# Pairing a minibinder with a glycosyltransferase-like domain

An exposed β-strand poses a double chemical problem: its backbone offers hydrogen bonds that a partner must meet in register, while the oily and charged side chains around it each need a suitable neighbour. Here that strand belongs to a glycosyltransferase 2-like domain-containing protein from a marine sediment metagenome.

Target sequence: MDCDEQHEPELIPQFFKEITTEKFDIVSGSRYLSPQRQTDSPPKDRYLINHQITKLINHITNFGLTDSFCGFKIYRVESLKKLELTEKGYGLPLQLWVQAYKNNLTVKELPVSMIYKDKNRTFGNYLDNPETRLKYYQKIIDNEVKKCLIY

Starting binder, 77 residues: QLEDYPDVRKSAVFFIRDDDGDLIRPDLYLFRHDGERYLAIMDEDVSDLDSVSPDPDNVYDDYAGFIAEAFRFVDDD

Here is the predicted structure of the unmutated complex.
């Protein structure tokens, strides 16, 4: 009955049900929503950077996210069309959250499995340095906050 | 299982090549419900390159290009 990893198609109906039943604009996956789902140890710097950046996003937006980088999301299309997503790299989700806040979008998280799939997000040359990567993400957030006139 | 939702439309297969040259296969699913449309996006890492032979026209060099494709997928509905 319970498998170690659920099939991705199984998750999509759960996301659809959640966004349509409770009428959220965005439902995002979270690899860290439940500590009991973290059977693998992620690379320390990746986890710490995600945690720090997610705290910064929450400070700005008050969304209460646990995973600001998860790529598994469902959107109400008309809400998605309000966003101008231009980031070319791994910082695109951070741009997304700031703009979602600017547009008063409602958001929720659903748990997804912590699997090696997110570990395939390898960084380019200078982003392999954890301090440089953190500053890069902070600058993306900073620039977007300024663009959206959030104070 | 997604086949149980006749209003669901799945995208053609396309890929994003990240800065390290690795392929990511985002899957897009478009749902209709109560006069609204919903777009699900799921990132799937390619773990076996021998099983994948992407059409160069369906490979994007950045996430912004992927977002543009997602909007085109939605507008083609």
């Amino acid at each position: 009955m319970d498998c170690d990893e659920q099939h991705e198609p199984e998750l999509i109906p759960q996301f659809f049900k959640e966004i349509t039943t409770e009428k959220f604009d965005i439902v995002s996956g979270s690899r860290y929503l439940s500590p009991q789902r973290q059977t693998d140890s992620p690379p320390k710097d990746r986890y710490l950077i995600n945690h720090q950046i997610t705290k910064l996003i929450n400070h700005i937006t008050n969304f209460g996210l646990t995973d600001s980088f998860c790529g598994f999301k469902i959107y109400r299309v008309e809400s998605l069309k309000k966003l101008e997503l231009t980031e070319k790299g791994y910082g695109l989700p951070l741009q997304l959250w700031v703009q979602a806040y600017k547009n008063n979008l409602t958001v929720k998280e659903l748990p997804v499995s912590m699997i090696y799939k997110d570990k395939n997000r390898t960084f380019g040359n200078y982003l392999d340095n954890p301090e440089t990567r953190l500053k890069y993400y902070q600058k993306i957030i900073d620039n977007e906050v300024k663009k959206c006139l959030i104070y | 299982q997604l086949e149980d939702y006749p209003d669901v439309r799945k995208s053609a297969v396309f890929f994003i090549r990240d800065d390290d040259g690795d392929l990511i296969r985002p899957d897009l699913y478009l749902f209709r419900h109560d006069g609204e449309r919903y777009l699900a996006i799921m990132d799937e890492d390619v773990s076996d390159l021998d099983s994948v032979s992407p059409d160069p026209d369906n490979v994007y060099d950045d996430y912004a290009g992927f977002i543009a494709e997602a909007f085109r997928f939605v507008d083609d509905d």

All structures and binding effects described here come from computation, with none measured. The binder's third strand pairs with the target strand running from F72 to R76, while its helix lies near target K88, Y90 and L92. Each round makes substitutions in the template, meaning the best design so far, and is ranked against it.

## The rim of the interface

How does the starting binder fare with D22E, E36L and V74A? It ranks lower. Binder position 22 has no stable contact either way, L36 gives up a salt bridge to target R76, and A74 no longer reaches target V77. The binder also shifts, so no single loss can be blamed.

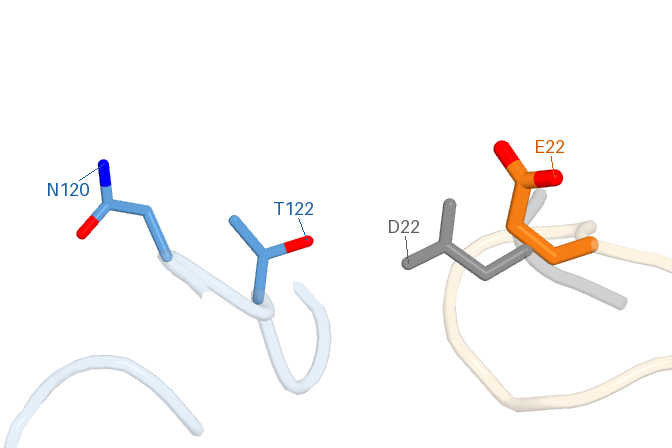
D22E near target N120 and T122, with the old side chain gray, the new one orange and target residues blue. The close-ups each come from a single predicted structure, whose polar contacts are dashed; the text follows the consensus of the predictions, so the two can differ.

What comes of D19K with L30F? The pair ranks lower. The binder's loop residue 19 trades a glancing touch on target Y90 for one on Y126, and strand residue 30 loses its faint contact with target V77. New salt bridges form elsewhere, leaving the drop unexplained.

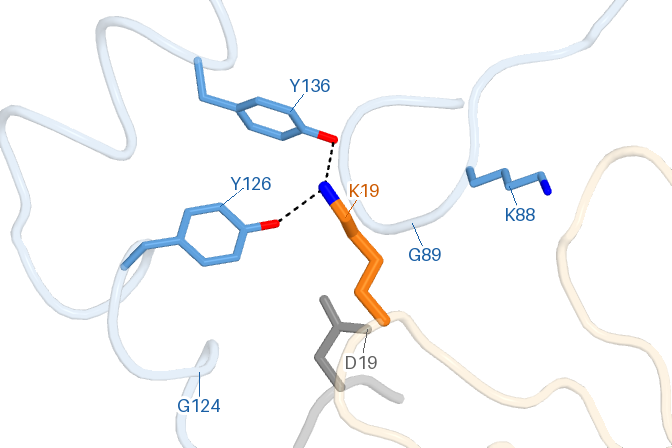
D19K with target K88, G89, Y126 and Y136.

What happens with D45R and D62N? The design ranks far higher and becomes the template. At the end of the binder's third strand, D45 rested against target K117; R45 instead forms a salt bridge with target D4 and a hydrogen bond to Y90, despite the like charge of nearby R121. N62 keeps the old contact with target K88. Arginine plausibly suits the target's acidic N-terminus, though neither substitution is tested alone.

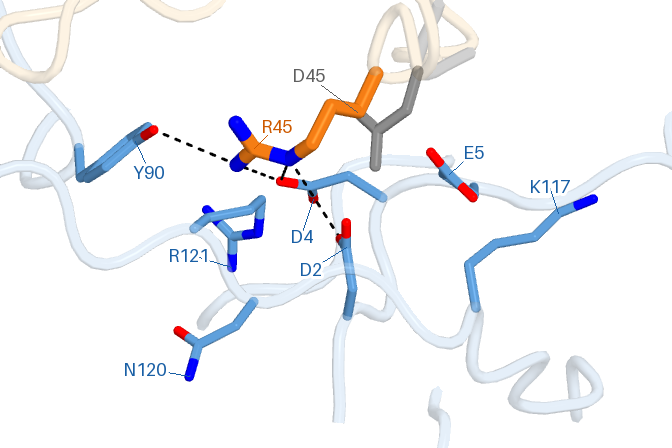
D45R with target D2, D4, Y90 and R121.

## The paired strand and its neighbours

Where do Y5F, H33Q and D43Q leave the design? They rank it lower. Binder F5 retains the tyrosine's contacts with target P13 and F16, but Q33 loses target T20, and Q43 loses a backbone hydrogen bond to target G71. Either loss could matter.

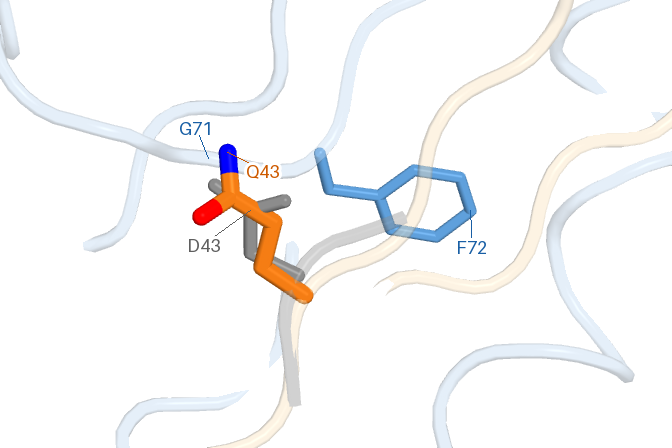
D43Q beside target G71 and F72.

How do Y29D and I41E compare? They rank far lower. Binder Y29 lay against target I12, and I41 against target Y75 while bonding to the K73 backbone. The variant has no reliable predicted placement, perhaps because two charges now occupy hydrophobic positions.

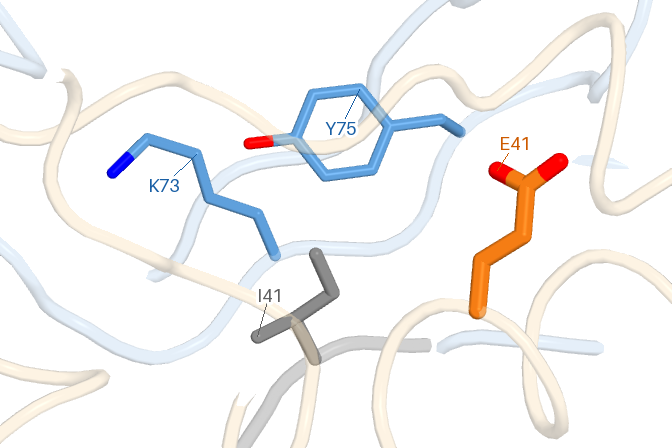
I41E, overlaid on the template's pose, with target K73 and Y75.

What is the effect of D22H and A64V? The variant ranks lower. Binder H22 touches target D118 and R121 but lacks the salt bridge that D22 makes with R121 in this template. In the binder's helix, V64 keeps target T86 and adds K88, yet loses the backbone bond to E87. The added contacts seem not to repay the lost bonds.

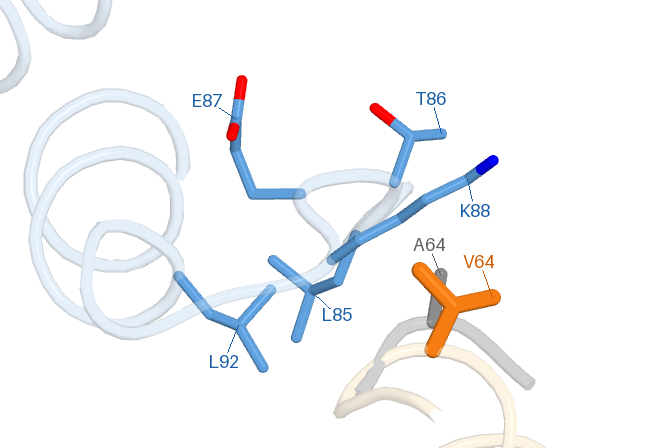
A64V with target T86, E87 and K88.

What follows from R32A and L39E? The ranking is far lower. Binder R32 only grazed target F16, whereas L39 bonded to the Y75 backbone within the strand pairing. The variant cannot be placed with confidence; a carboxylate near target V77 and L80 is one possible cause.

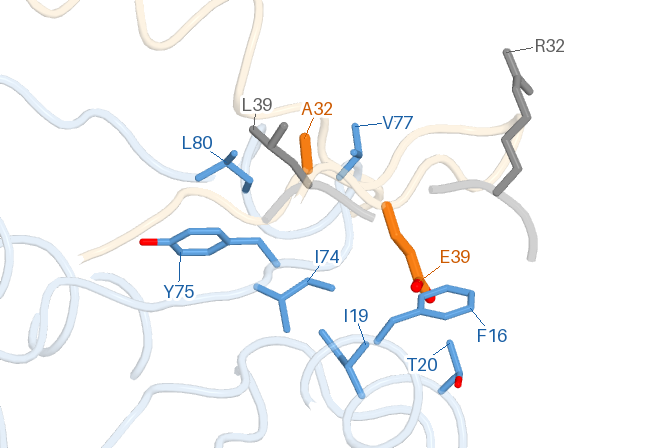
L39E and R32A, overlaid on the template's pose, with target F16, Y75, V77 and L80.

How does the binder respond to L2I and I41L? It ranks far lower. Binder I2 keeps target I12 but loses P13. L41 retains its contacts with target K73 and Y75, yet nearby M42 leaves target F15 and D43 loses its bond to G71. Isoleucine's branching favors strands, which may matter at 41, but L2I could also contribute.

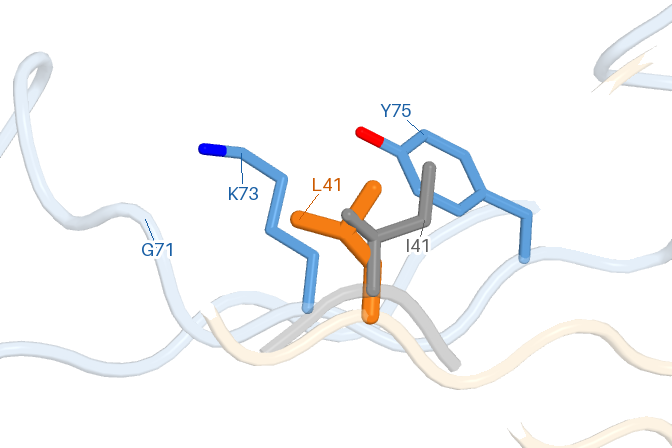
I41L with target G71, K73 and Y75.

## The binder's helix and the adjoining sheet

What do Y63E, A64R and V74A do together? They rank far lower. Binder Y63 bonded to the target K88 backbone and lay across K88, G89, Y90 and L92; E63 keeps only L92. R64 gives up target T86 and E87, A74 loses target V77, and the binder moves. The helix appears to lose its seat.

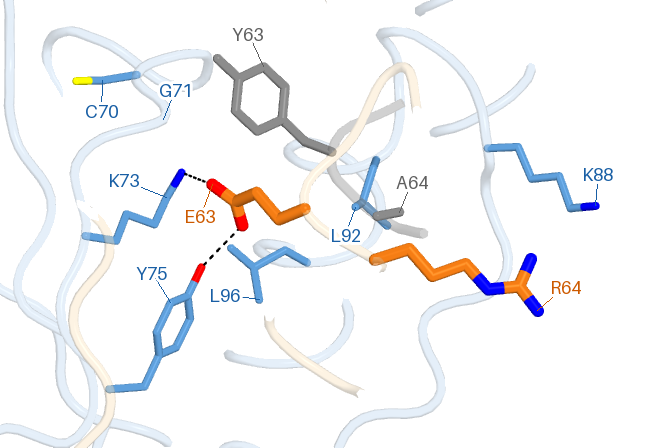
Y63E and A64R, with the old binder overlaid on the new pose, near target Y75, K88 and L92.

Where does L2I land when paired with I41R? This combination ranks far lower. Binder I2 again loses target P13. R41 preserves the backbone bond to target K73 but no longer lies against Y75, and D43 detaches from target G71. A flexible, charged side chain may fit here poorly, although L2I again clouds the comparison.

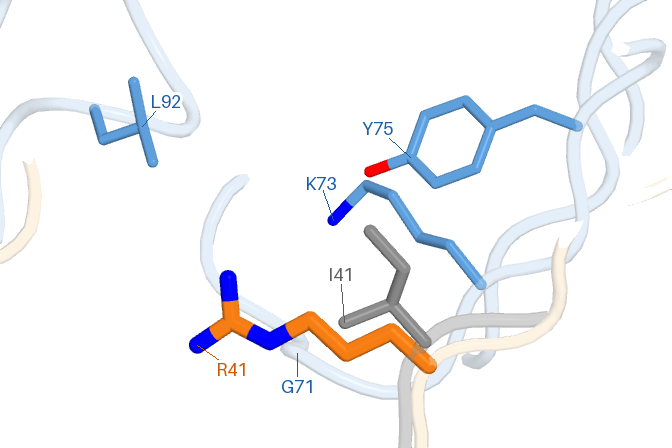
I41R with target G71, K73 and Y75.

What results from E44F, Y63R and I67M? The design ranks higher, and all three carry into the new template. Binder F44 settles against target F72, which the glutamate only brushed, and M67 firms up a marginal contact with target L92. R63 keeps the K88 backbone bond and contacts with target G89, Y90 and L92, as arginine's long aliphatic stem allows. Better hydrophobic packing is a reasonable explanation, though the credit is shared.

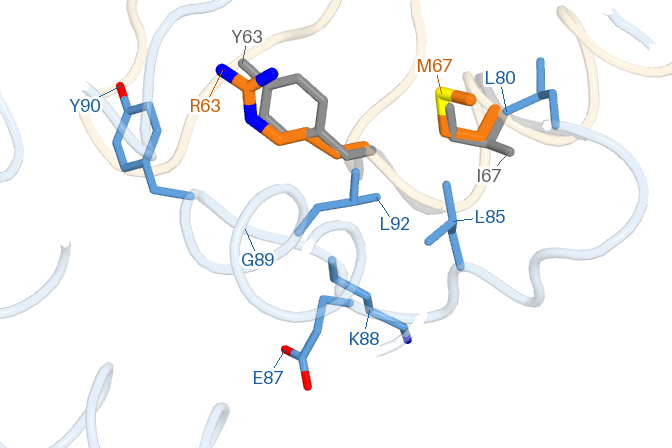
Y63R and I67M with target K88, G89, Y90 and L92.

How do E36V and F71L fare? They rank about level, so the template stands. Binder V36 still touches target R76 without the salt bridge, and helix residue L71 keeps target L80 but not K81. Neither lost contact appears essential.

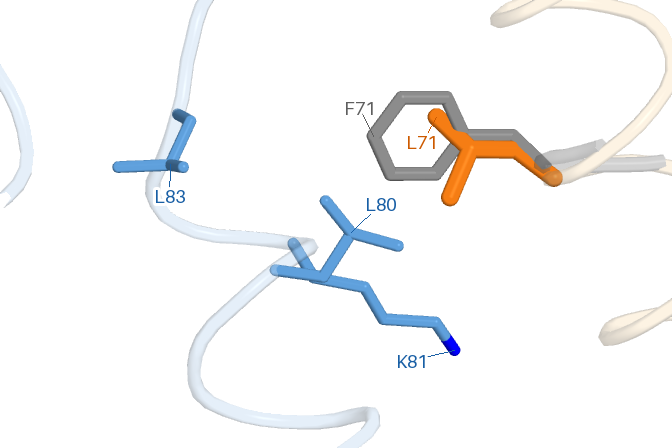
F71L with target L80, K81 and L83.

## Side chains along the third strand

What happens with Q1N, D43L and R45L? They rank lower. The binder's first residue barely meets the target in either form, and L43 preserves both contacts with target G71. L45, however, loses the arginine's hydrogen bond to target Y90 and its present contacts with M1 and D2, making it the likeliest cause.

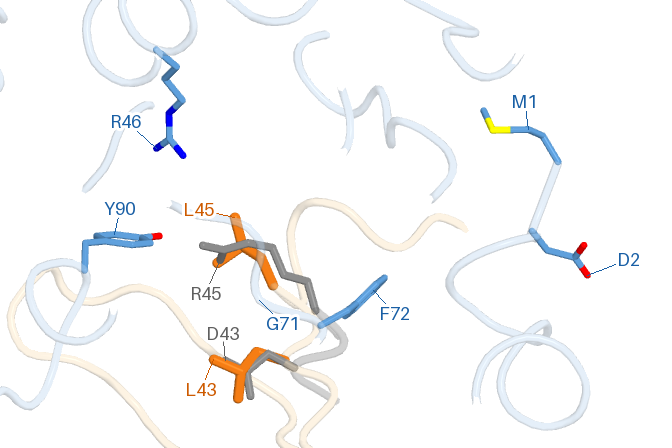
R45L and D43L with target M1, D2, G71 and Y90.

What comes of I41F, D43L and F44K? The result ranks far lower. Binder F41 keeps target K73 and Y75, but L43 moves from target G71 to M1, and K44 loses the phenylalanine's contact with target F72. Since L43 held G71 in the previous round, its neighbours may be disturbing this end of the strand.

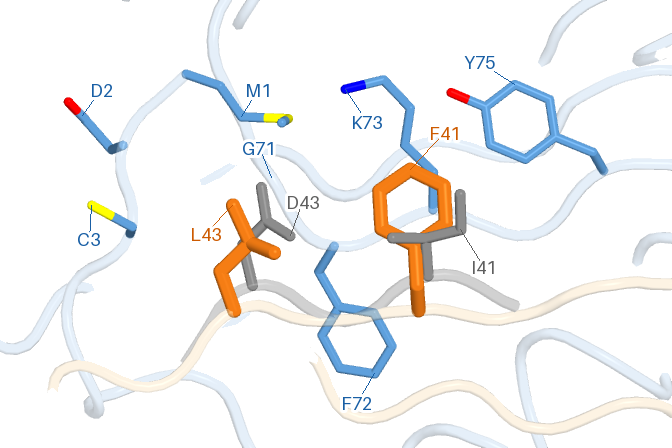
I41F and D43L with target M1, G71, K73 and Y75.

How does A40L do alongside F71L? The pair ranks lower. Binder A40 touched only target I74; L40 also reaches I12, F15 and F72, while M42 loses I12 and F15. L71 again gives up target K81. Because F71L appeared in a level round, the likelier problem is leucine crowding out the methionine.

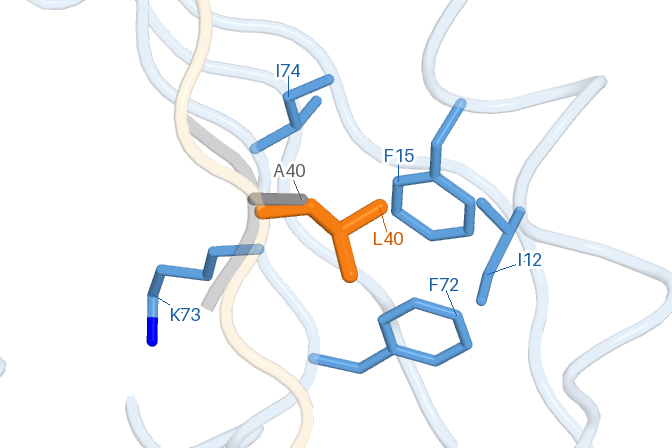
A40L with target I12, F15, F72 and I74.

What is the effect of M42A, S47A and N58Q? The design ranks far lower. Binder A42 retains target I12 and F72 but cannot reach F15. In the binder's loops, A47 rests on target K117, which serine only grazed, and position 58 stays out of contact. Hydrogen bonds from D18 to target Y90 and D43 to target G71 also vanish. An underfilled hydrophobic patch may be responsible.

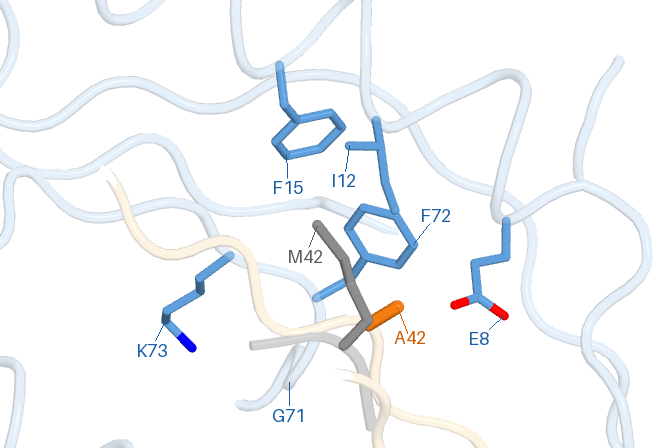
M42A with target I12, F15 and F72.

Where do L39V and V46Y leave the ranking? It is essentially unchanged, and neither is kept. Binder V39 preserves the backbone bond to target Y75 and adds packing against Y75 and V77, while loop position 46 has no stable contact either way. Valine seems an acceptable substitute at 39.

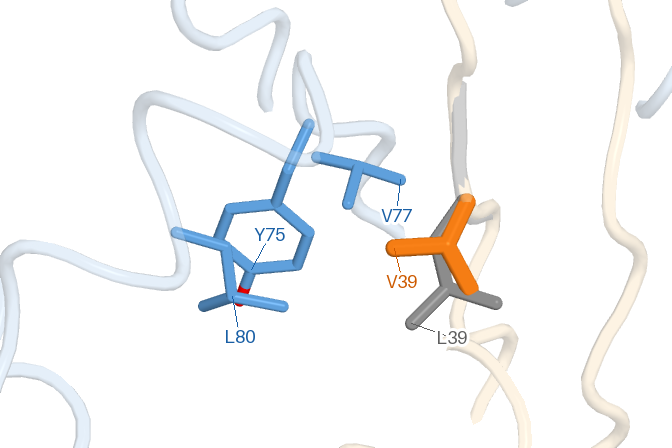
L39V with target Y75, V77 and L80.

How do R32Y, A40I and D43N compare? They rank far lower. Binder position 32 still just grazes target F16, and N43 keeps its backbone bond to target G71 but loses the packing. I40 extends from target I74 to I12 and F72, while M42 loses target F15 and F44 loses F72. This again suggests crowding at 40, without isolating it.

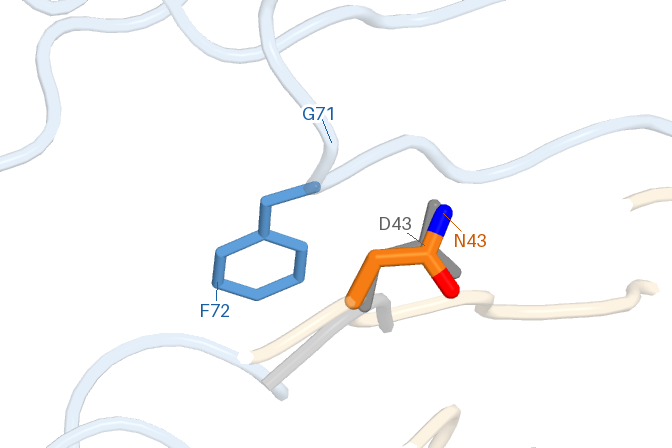
D43N beside target G71 and F72.

## What this target wants

The best design carries E44F, D45R, D62N, Y63R and I67M. It ranks far higher than the start, with a confidently predicted interface.

Final binder: QLEDYPDVRKSAVFFIRDDDGDLIRPDLYLFRHDGERYLAIMDFRVSDLDSVSPDPDNVYDNRAGFMAEAFRFVDDD

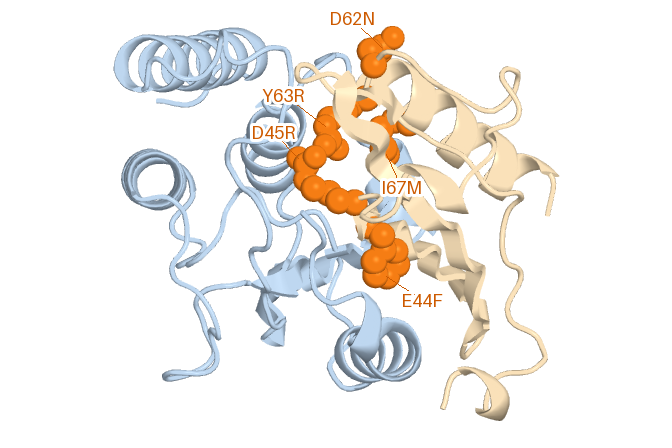
The final complex, with the target pale blue, the binder pale orange and side chains that differ from the start as orange spheres.

The predictions favor an intact strand pairing, with binder positions 37, 39, 41 and 43 bonded to the backbones of target V77, Y75, K73 and G71. Along it they favor leucine or valine at 39, alanine at 40, isoleucine at 41, methionine at 42 and aspartate at 43. Binder Y29, F31, H33 and Y38 cover the target helix from I12 to T20.

At the strand's end, the preferred designs have phenylalanine at 44 against target F72, and arginine at 45 reaching Y90 and the acidic N-terminus. In the binder's helix, they have a long side chain at 63 across target G89, Y90 and L92, alanine at 64, and methionine at 67 against L92.

The predictions disfavor charge at 39 or 41, bulk at 40 or 64, and shortening 42 or 45. Extra contacts can cost a neighbour its own. Since substitutions always come in groups, each preference for a single position remains an inference.